Q: The target is the high-potential iron-sulfur protein from Marinobacter, with this sequence: MSDFNKSRRVFLRTAALGVAAVPLARVATHVPAARAEKPRAEDGHALDYVNDGSTSGHEKYQDGNKCSNCAFWAGEVSGGWGGCRHPQFSDVLVNADGWCNTWVPGG

The starting design is a 92-residue minibinder: SSSKKAEEAILAAMKKDEDMQKLVKDELKEAKKKGAKSNKDIADVAIDFVEKNKDKLKKIRAKVAKKLGVDVDKIPVGSKAIFFIMELFENS

Structure prediction before any mutation:
């Protein structure tokens, strides 16, 4: 029984690789559009939004205020981009270093 | 711009509307009784308020749109209601 551990490992590795490859390929072709990451916001998306808060010319902007320390920040999703719970940004990701005119300190 | 003028007009209309003032103040008072203390807590309250009161907000939006002669869809009443609530909380 235990003498076949080498044979089972080699056999299971080979069988698992062959079987796993086929199902994953089919799953990938059916799912991508339903679970795609939201598009990243562009400058001017809404509420005087910019992807780099330091480039804002808005009189309300104060140095250090950014999406990642805003009360509406919903957490990072990928690569310095995250969600904003404000309805105007519900369909996009915002930059962690971005800012908009409705920024409010998170607390 | 005409977009900024619409934003200012809707915010001013909300601040003048006695029913809206009472609704917002009551919502903030109830949130504070339930333990809301941070801007993050009130952000959740503000988002929920907009959903609960969208008929009232649509009426205010329609009145402002008629006064300015602009399409109702150009007036961001929800986002300005959230701003009003957050501002009122910060000053309370």
């Amino acid at each position: 029984m235990s003498d076949f551990n080498k044979s089972r490992r080699v056999f299971l590795r080979t069988a698992a690789l062959g079987v796993a490859a086929v199902p994953l390929a089919r799953v990938a072709t059916h799912v991508p559009a339903a679970r795609a990451e939201k598009p990243r916001a562009e400058d001017g998306h809404a509420l005087d939004y910019v992807n780099d808060g330091s480039t804002s010319g808005h009189e309300k902007y104060q140095d250090g205020n950014k999406c990642s320390n805003c009360a509406f920040w919903a957490g990072e999703v990928s690569g310095g981009w995250g969600g904003c719970r404000h309805p105007q940004f519900s369909d996009v990701l915002v930059n962690a270093d971005g800012w908009c005119n409705t920024w409010v300190p998170g607390g | 711009s005409s977009s900024k003028k619409a934003e200012e007009a809707i915010l001013a209309a909300m601040k003048k509307d006695e029913d809206m003032q009472k609704l917002v103040k009551d919502e903030l008072k109830e949130a504070k009784k339930k333990g809301a203390k941070s801007n993050k807590d009130i952000a959740d309250v503000a988002i929920d308020f907009v959903e609960k009161n969208k008929d009232k907000l649509k009426k205010i939006r329609a009145k402002v749109a008629k006064k300015l002669g602009v399409d109702v869809d150009k007036i961001p009443v929800g986002s300005k209601a959230i701003f009003f609530i957050m501002e009122l909380f910060e000053n309370s």

Where does it sit on the target?

A: On a patch of loops. The binder's Ala43, Ile47, Ile82 and Met86 gather around target Phe72, while its Asn39 lies against target Val104 and hydrogen-bonds to the backbone of Pro105. All structures and binding effects here are computed, not measured. Each variant is compared with the template, meaning the best design so far.

Q: What does Asp44Leu do in helix 3?

A: It is predicted to impair binding severely. Asp44 forms a salt bridge with target Arg85, and the variant has no reliable pose. A bulky, greasy side chain may be a poor neighbour for that charged group.

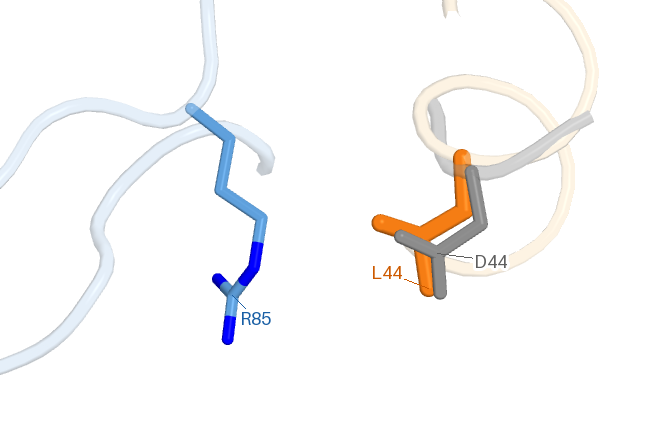
Asp44Leu beside target Arg85, with the old side chain gray, the new one orange and target residues blue. Each close-up shows one of several predicted models, with close polar atoms joined by dashes; the discussion ignores those that don't recur across predictions.

Q: And Ile82Thr, in helix 4?

A: That ranks lower. Ile82 rests against target Phe72, His86 and Pro87, whereas with threonine the binder's placement is uncertain. A smaller, more polar side chain probably covers those rings less well.

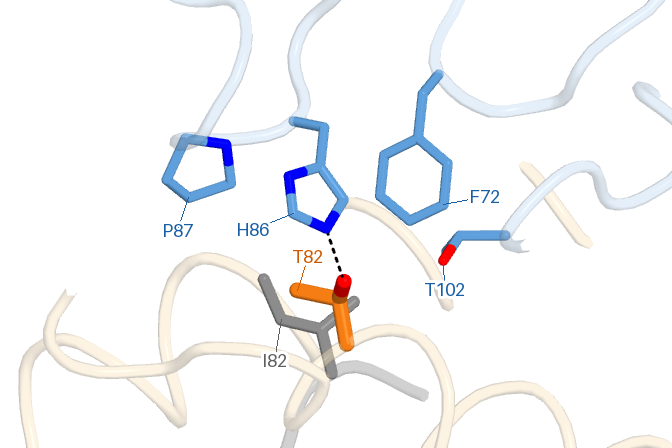
Ile82Thr with target Phe72, His86, Pro87 and Thr102.

Q: What about Ile82Arg?

A: The predicted effect is strongly negative, and no dependable pose emerges. Arginine is long and charged, which seems ill suited to the ring surfaces that isoleucine covers.

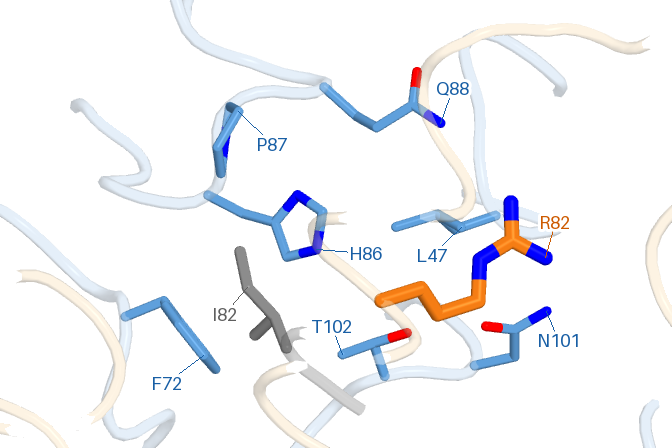
Ile82Arg overlaid on the template's pose, near target Phe72, His86, Pro87 and Gln88.

Q: How does Ile47Met fare in helix 3?

A: It ranks far lower. Ile47 touches target Phe72 and Arg85, but the variant cannot be placed with confidence. Methionine is also hydrophobic, so isoleucine's compact, branched shape may be what matters.

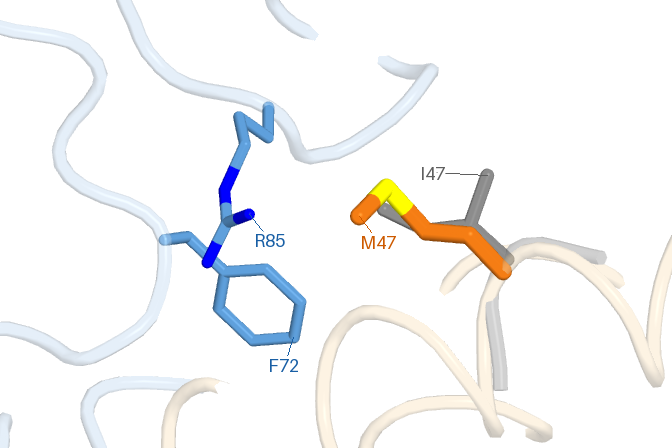
Ile47Met with target Phe72 and Arg85.

Q: What happens with Ile82Ala?

A: It is predicted to be very damaging, with no trustworthy pose. A lone methyl group presumably cannot span target Phe72, His86 and Pro87 as isoleucine does.

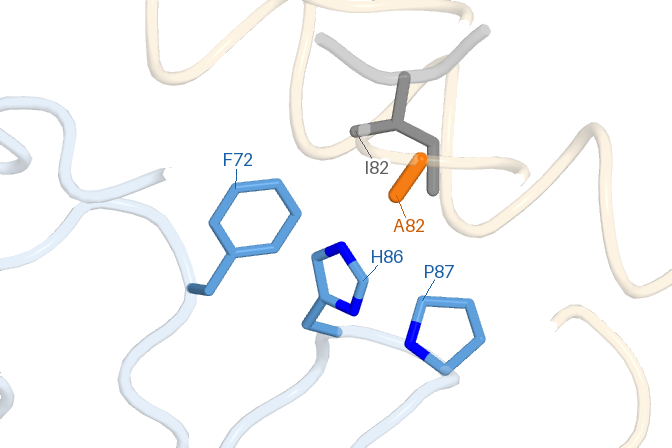
Ile82Ala with target Phe72, His86 and Pro87.

Q: And Ser79Arg, in the loop before helix 4?

A: This variant ranks far lower. Ser79 nestles against target Gln88 and hydrogen-bonds to it, while arginine leaves the pose unresolved. There may be too little room for so long a side chain.

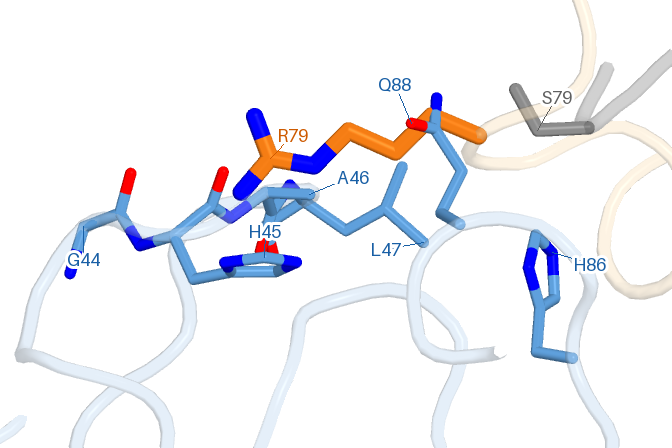
Ser79Arg overlaid on the template's pose, near target Leu47, His86 and Gln88.

Q: What does Glu90Lys do in helix 4?

A: It is predicted to impair binding. Glu90 only grazes target Val104, and lysine finds no lasting partner. The binder shifts, losing the packing of Ser79 on target Gln88 and of Met86 on target Phe72. Reversing a charge at the rim apparently can disturb the centre.

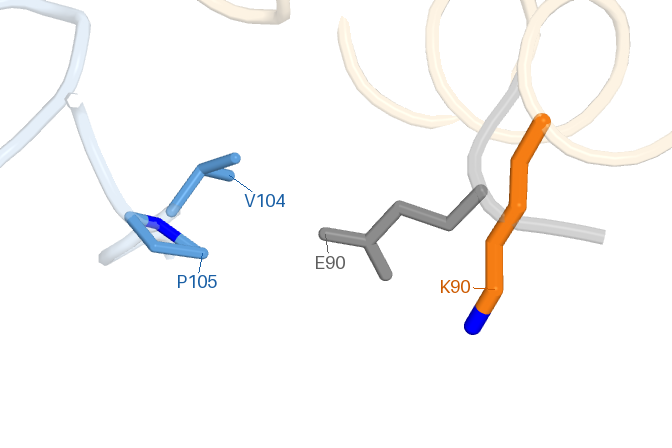
Glu90Lys with target Val104 and Pro105.

Q: What about Leu68Gln, in helix 3?

A: The predicted effect is positive, and this variant becomes the template. Neither side chain keeps contact with the target. Elsewhere, binder Lys4 gains a salt bridge to target Asp48, and binder Pro76 settles against target Gln88. The benefit looks indirect, and the contacts do not show how it arises.

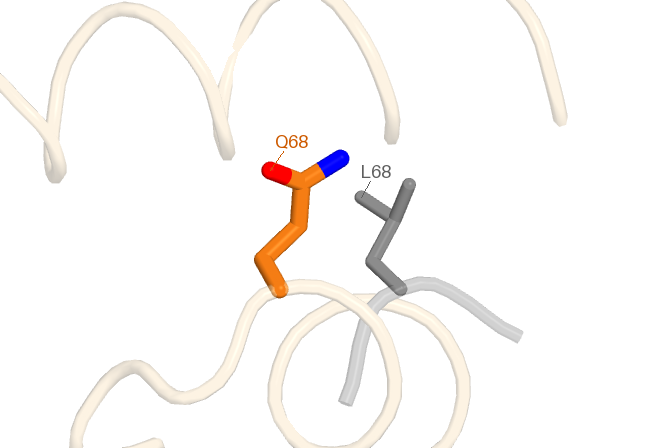
Leu68Gln, with no target residue near enough to draw.

Q: How does Ile82Glu do on that template?

A: It ranks far lower. The packing against target Phe72, His86 and Pro87 gives way to an uncertain pose. Burying a carboxylate there probably strips away its water with little in return.

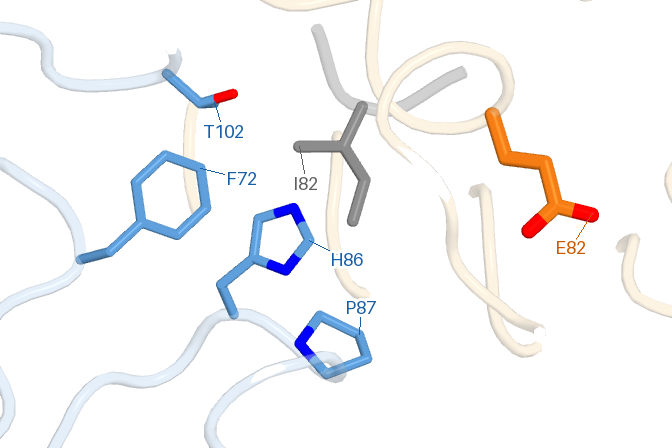
Ile82Glu overlaid on the template's pose, near target Phe72, His86, Pro87 and Thr102.

Q: And Lys40Trp, in helix 3?

A: It is predicted to be highly damaging. Lys40 just brushes target Ala71 and Arg85, yet tryptophan yields no convincing pose. A large, rigid ring may not fit where flexible lysine can bend toward solvent.

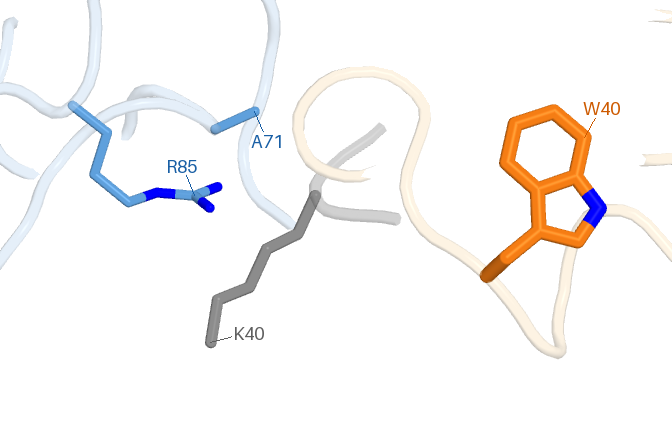
Lys40Trp overlaid on the template's pose, near target Ala71 and Arg85.

Q: What comes of Ser79Gln?

A: The predicted effect is negative. Glutamine still touches target Gln88 and also reaches Leu47 and His86, but serine's hydrogen bond to Gln88 is gone. As with arginine, the extra length may suit this loop poorly, even though it touches more of the target.

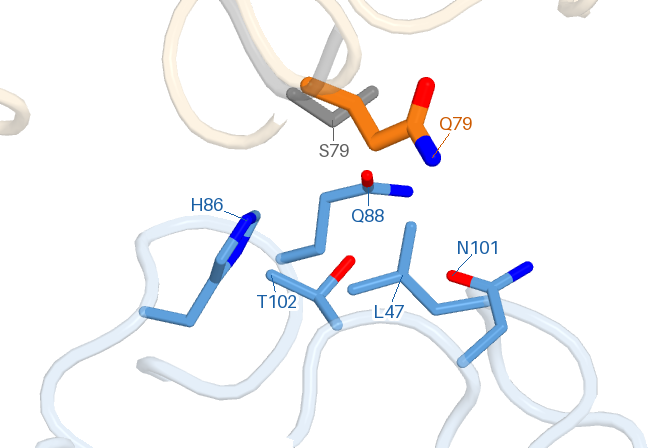
Ser79Gln with target Leu47, His86 and Gln88.

Q: What about Ile82Asn?

A: It is predicted to impair binding greatly. Asparagine gives up target Phe72, His86 and Pro87 without a steady replacement. The binder moves, its Gly78 forming a backbone-to-backbone hydrogen bond with target Leu47 while its Pro76 and Ser79 leave target Gln88. A polar amide seems unable to anchor this spot.

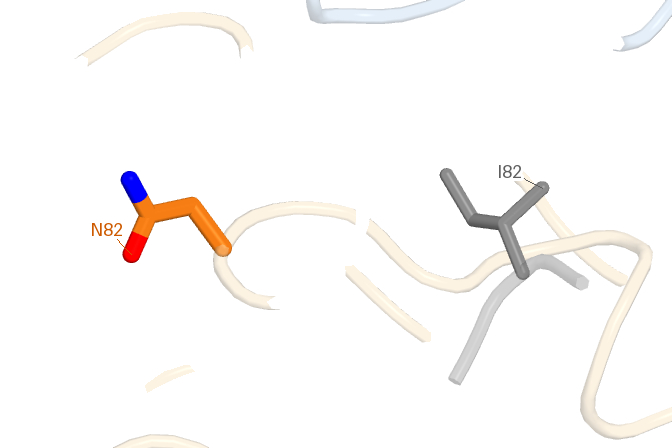
Ile82Asn, with the template overlaid on the variant's pose and no target residue near enough to draw.

Q: How does Lys4Arg fare in helix 1?

A: It is predicted to improve binding and joins Leu68Gln in the template. Arginine keeps the salt bridge to target Asp48, and its broad guanidinium group may pair better with the carboxylate. Binder Lys80 also gains a hydrogen bond to target Asn101, while binder Ser79 loses its contacts with target Gln88, so those appear dispensable.

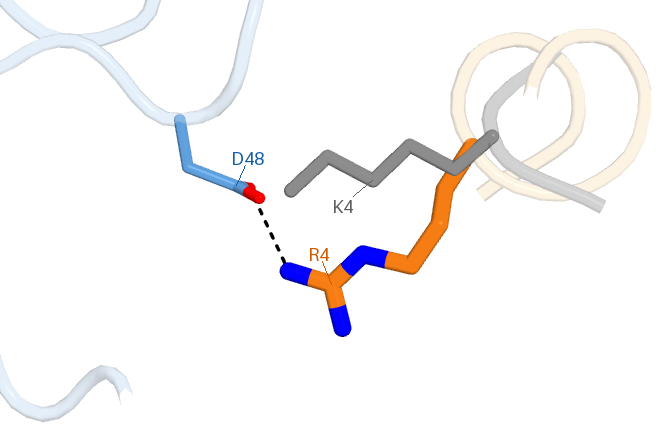
Lys4Arg with target Asp48.

Q: And Asp44Gly?

A: It is predicted to be advantageous, so it is carried forward too. The salt bridge with target Arg85 dwindles to a faint touch, which does not explain the gain. Since leucine and glycine both remove the charge, leucine's trouble more likely comes from its hydrophobic bulk.

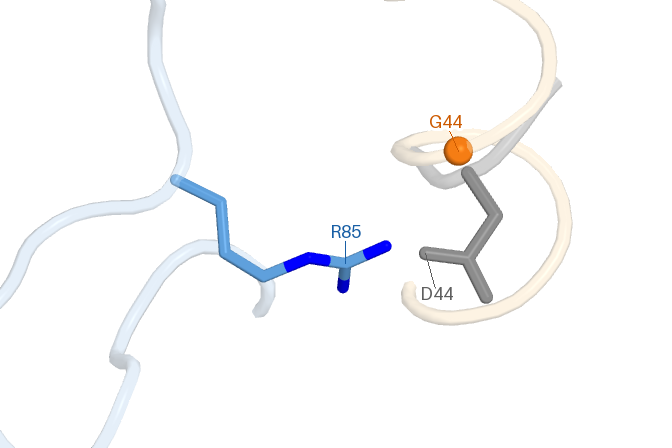
Asp44Gly with target Arg85.

Q: What does Glu7Ser do in helix 1?

A: It is predicted to be tolerated, ranking about the same, and the template keeps Glu7. Glutamate lies against target Leu47 and hydrogen-bonds to Asn101, but sits near the like charge of Asp48. Serine does none of this, so losses and relief may cancel. Elsewhere, binder Glu8 nears the like-charged target Glu59, and binder Lys40 and Pro76 lose their packing against target Ala71 and Gln88, respectively.

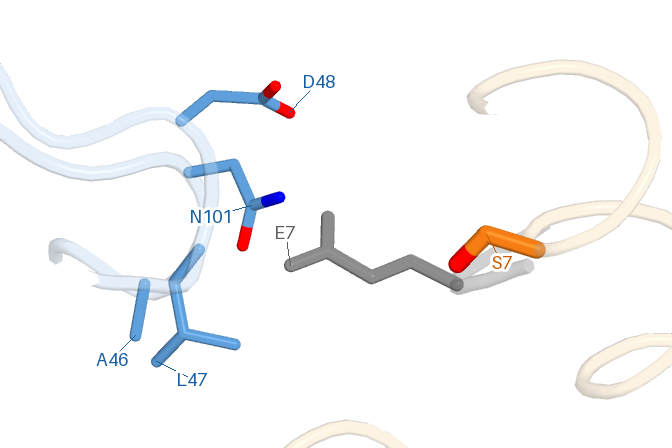
Glu7Ser with target Ala46, Leu47, Asp48 and Asn101.

Q: What about Ile47Leu?

A: It ranks far lower. Both side chains meet target Phe72, Arg85 and Pro87, and only the packing of binder Lys40 against target Ala71 is lost, which hardly explains so large a drop. Together with methionine, this suggests that isoleucine's exact shape matters.

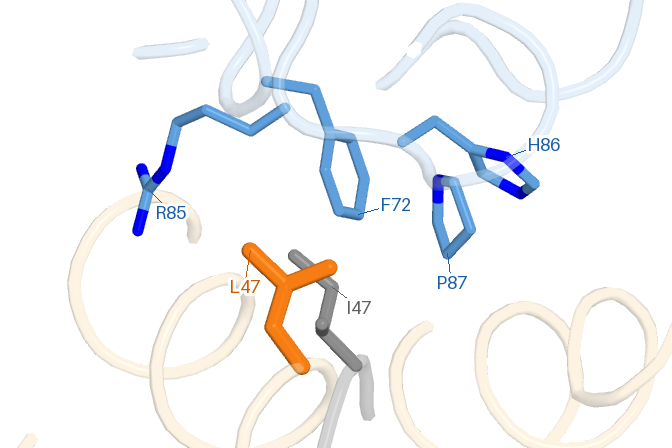
Ile47Leu with target Phe72, Arg85, His86 and Pro87.

Q: And Ala43Tyr, in helix 3?

A: The predicted effect is sharply negative. Alanine's methyl group sits against target Phe72, and with tyrosine no credible pose is found. The large ring probably keeps the helix from approaching closely.

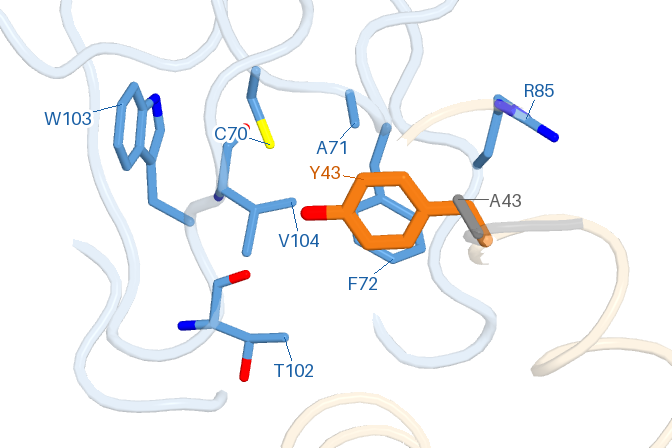
Ala43Tyr overlaid on the template's pose, near target Ala71, Phe72, Trp103 and Val104.

Q: Which design is best overall?

A: Lys4Arg/Asp44Gly/Leu68Gln, which ranks far higher than the start and has a confidently predicted interface. Its sequence is: SSSRKAEEAILAAMKKDEDMQKLVKDELKEAKKKGAKSNKDIAGVAIDFVEKNKDKLKKIRAKVAKKQGVDVDKIPVGSKAIFFIMELFENS

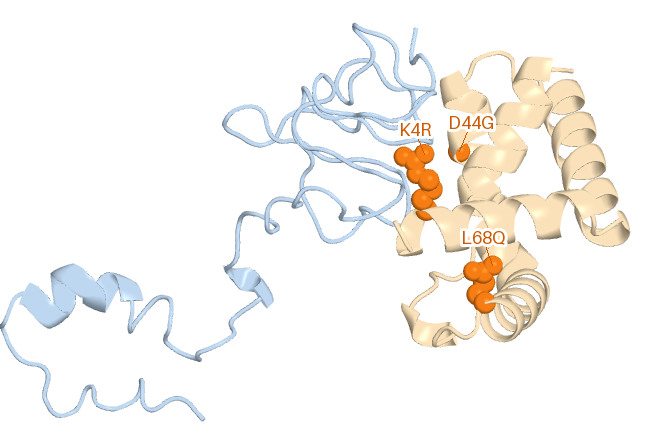
The whole complex, with the target pale blue, the binder pale orange and Lys4Arg/Asp44Gly/Leu68Gln as orange spheres.

Q: What does this target want from a binder?

A: The predictions favor a closely fitted hydrophobic cluster around target Phe72: a small alanine at binder position 43 and branched isoleucines at 47 and 82. Binder Met86 completes the cluster, and binder Phe83 lies against target Lys60 and Thr102, though neither is varied here.

Around that core, they favor arginine at binder position 4 facing target Asp48, glycine at 44, a small serine at 79 and, away from the interface, glutamine at 68. Binder Glu7 and Lys80 supply modelled hydrogen bonds to target Asn101, and binder Asn39 to the backbone of target Pro105.

They disfavor added bulk at binder positions 40, 43, 44 and 79, smaller, polar or charged replacements at 82, lysine at 90, and even similar hydrophobic side chains at 47.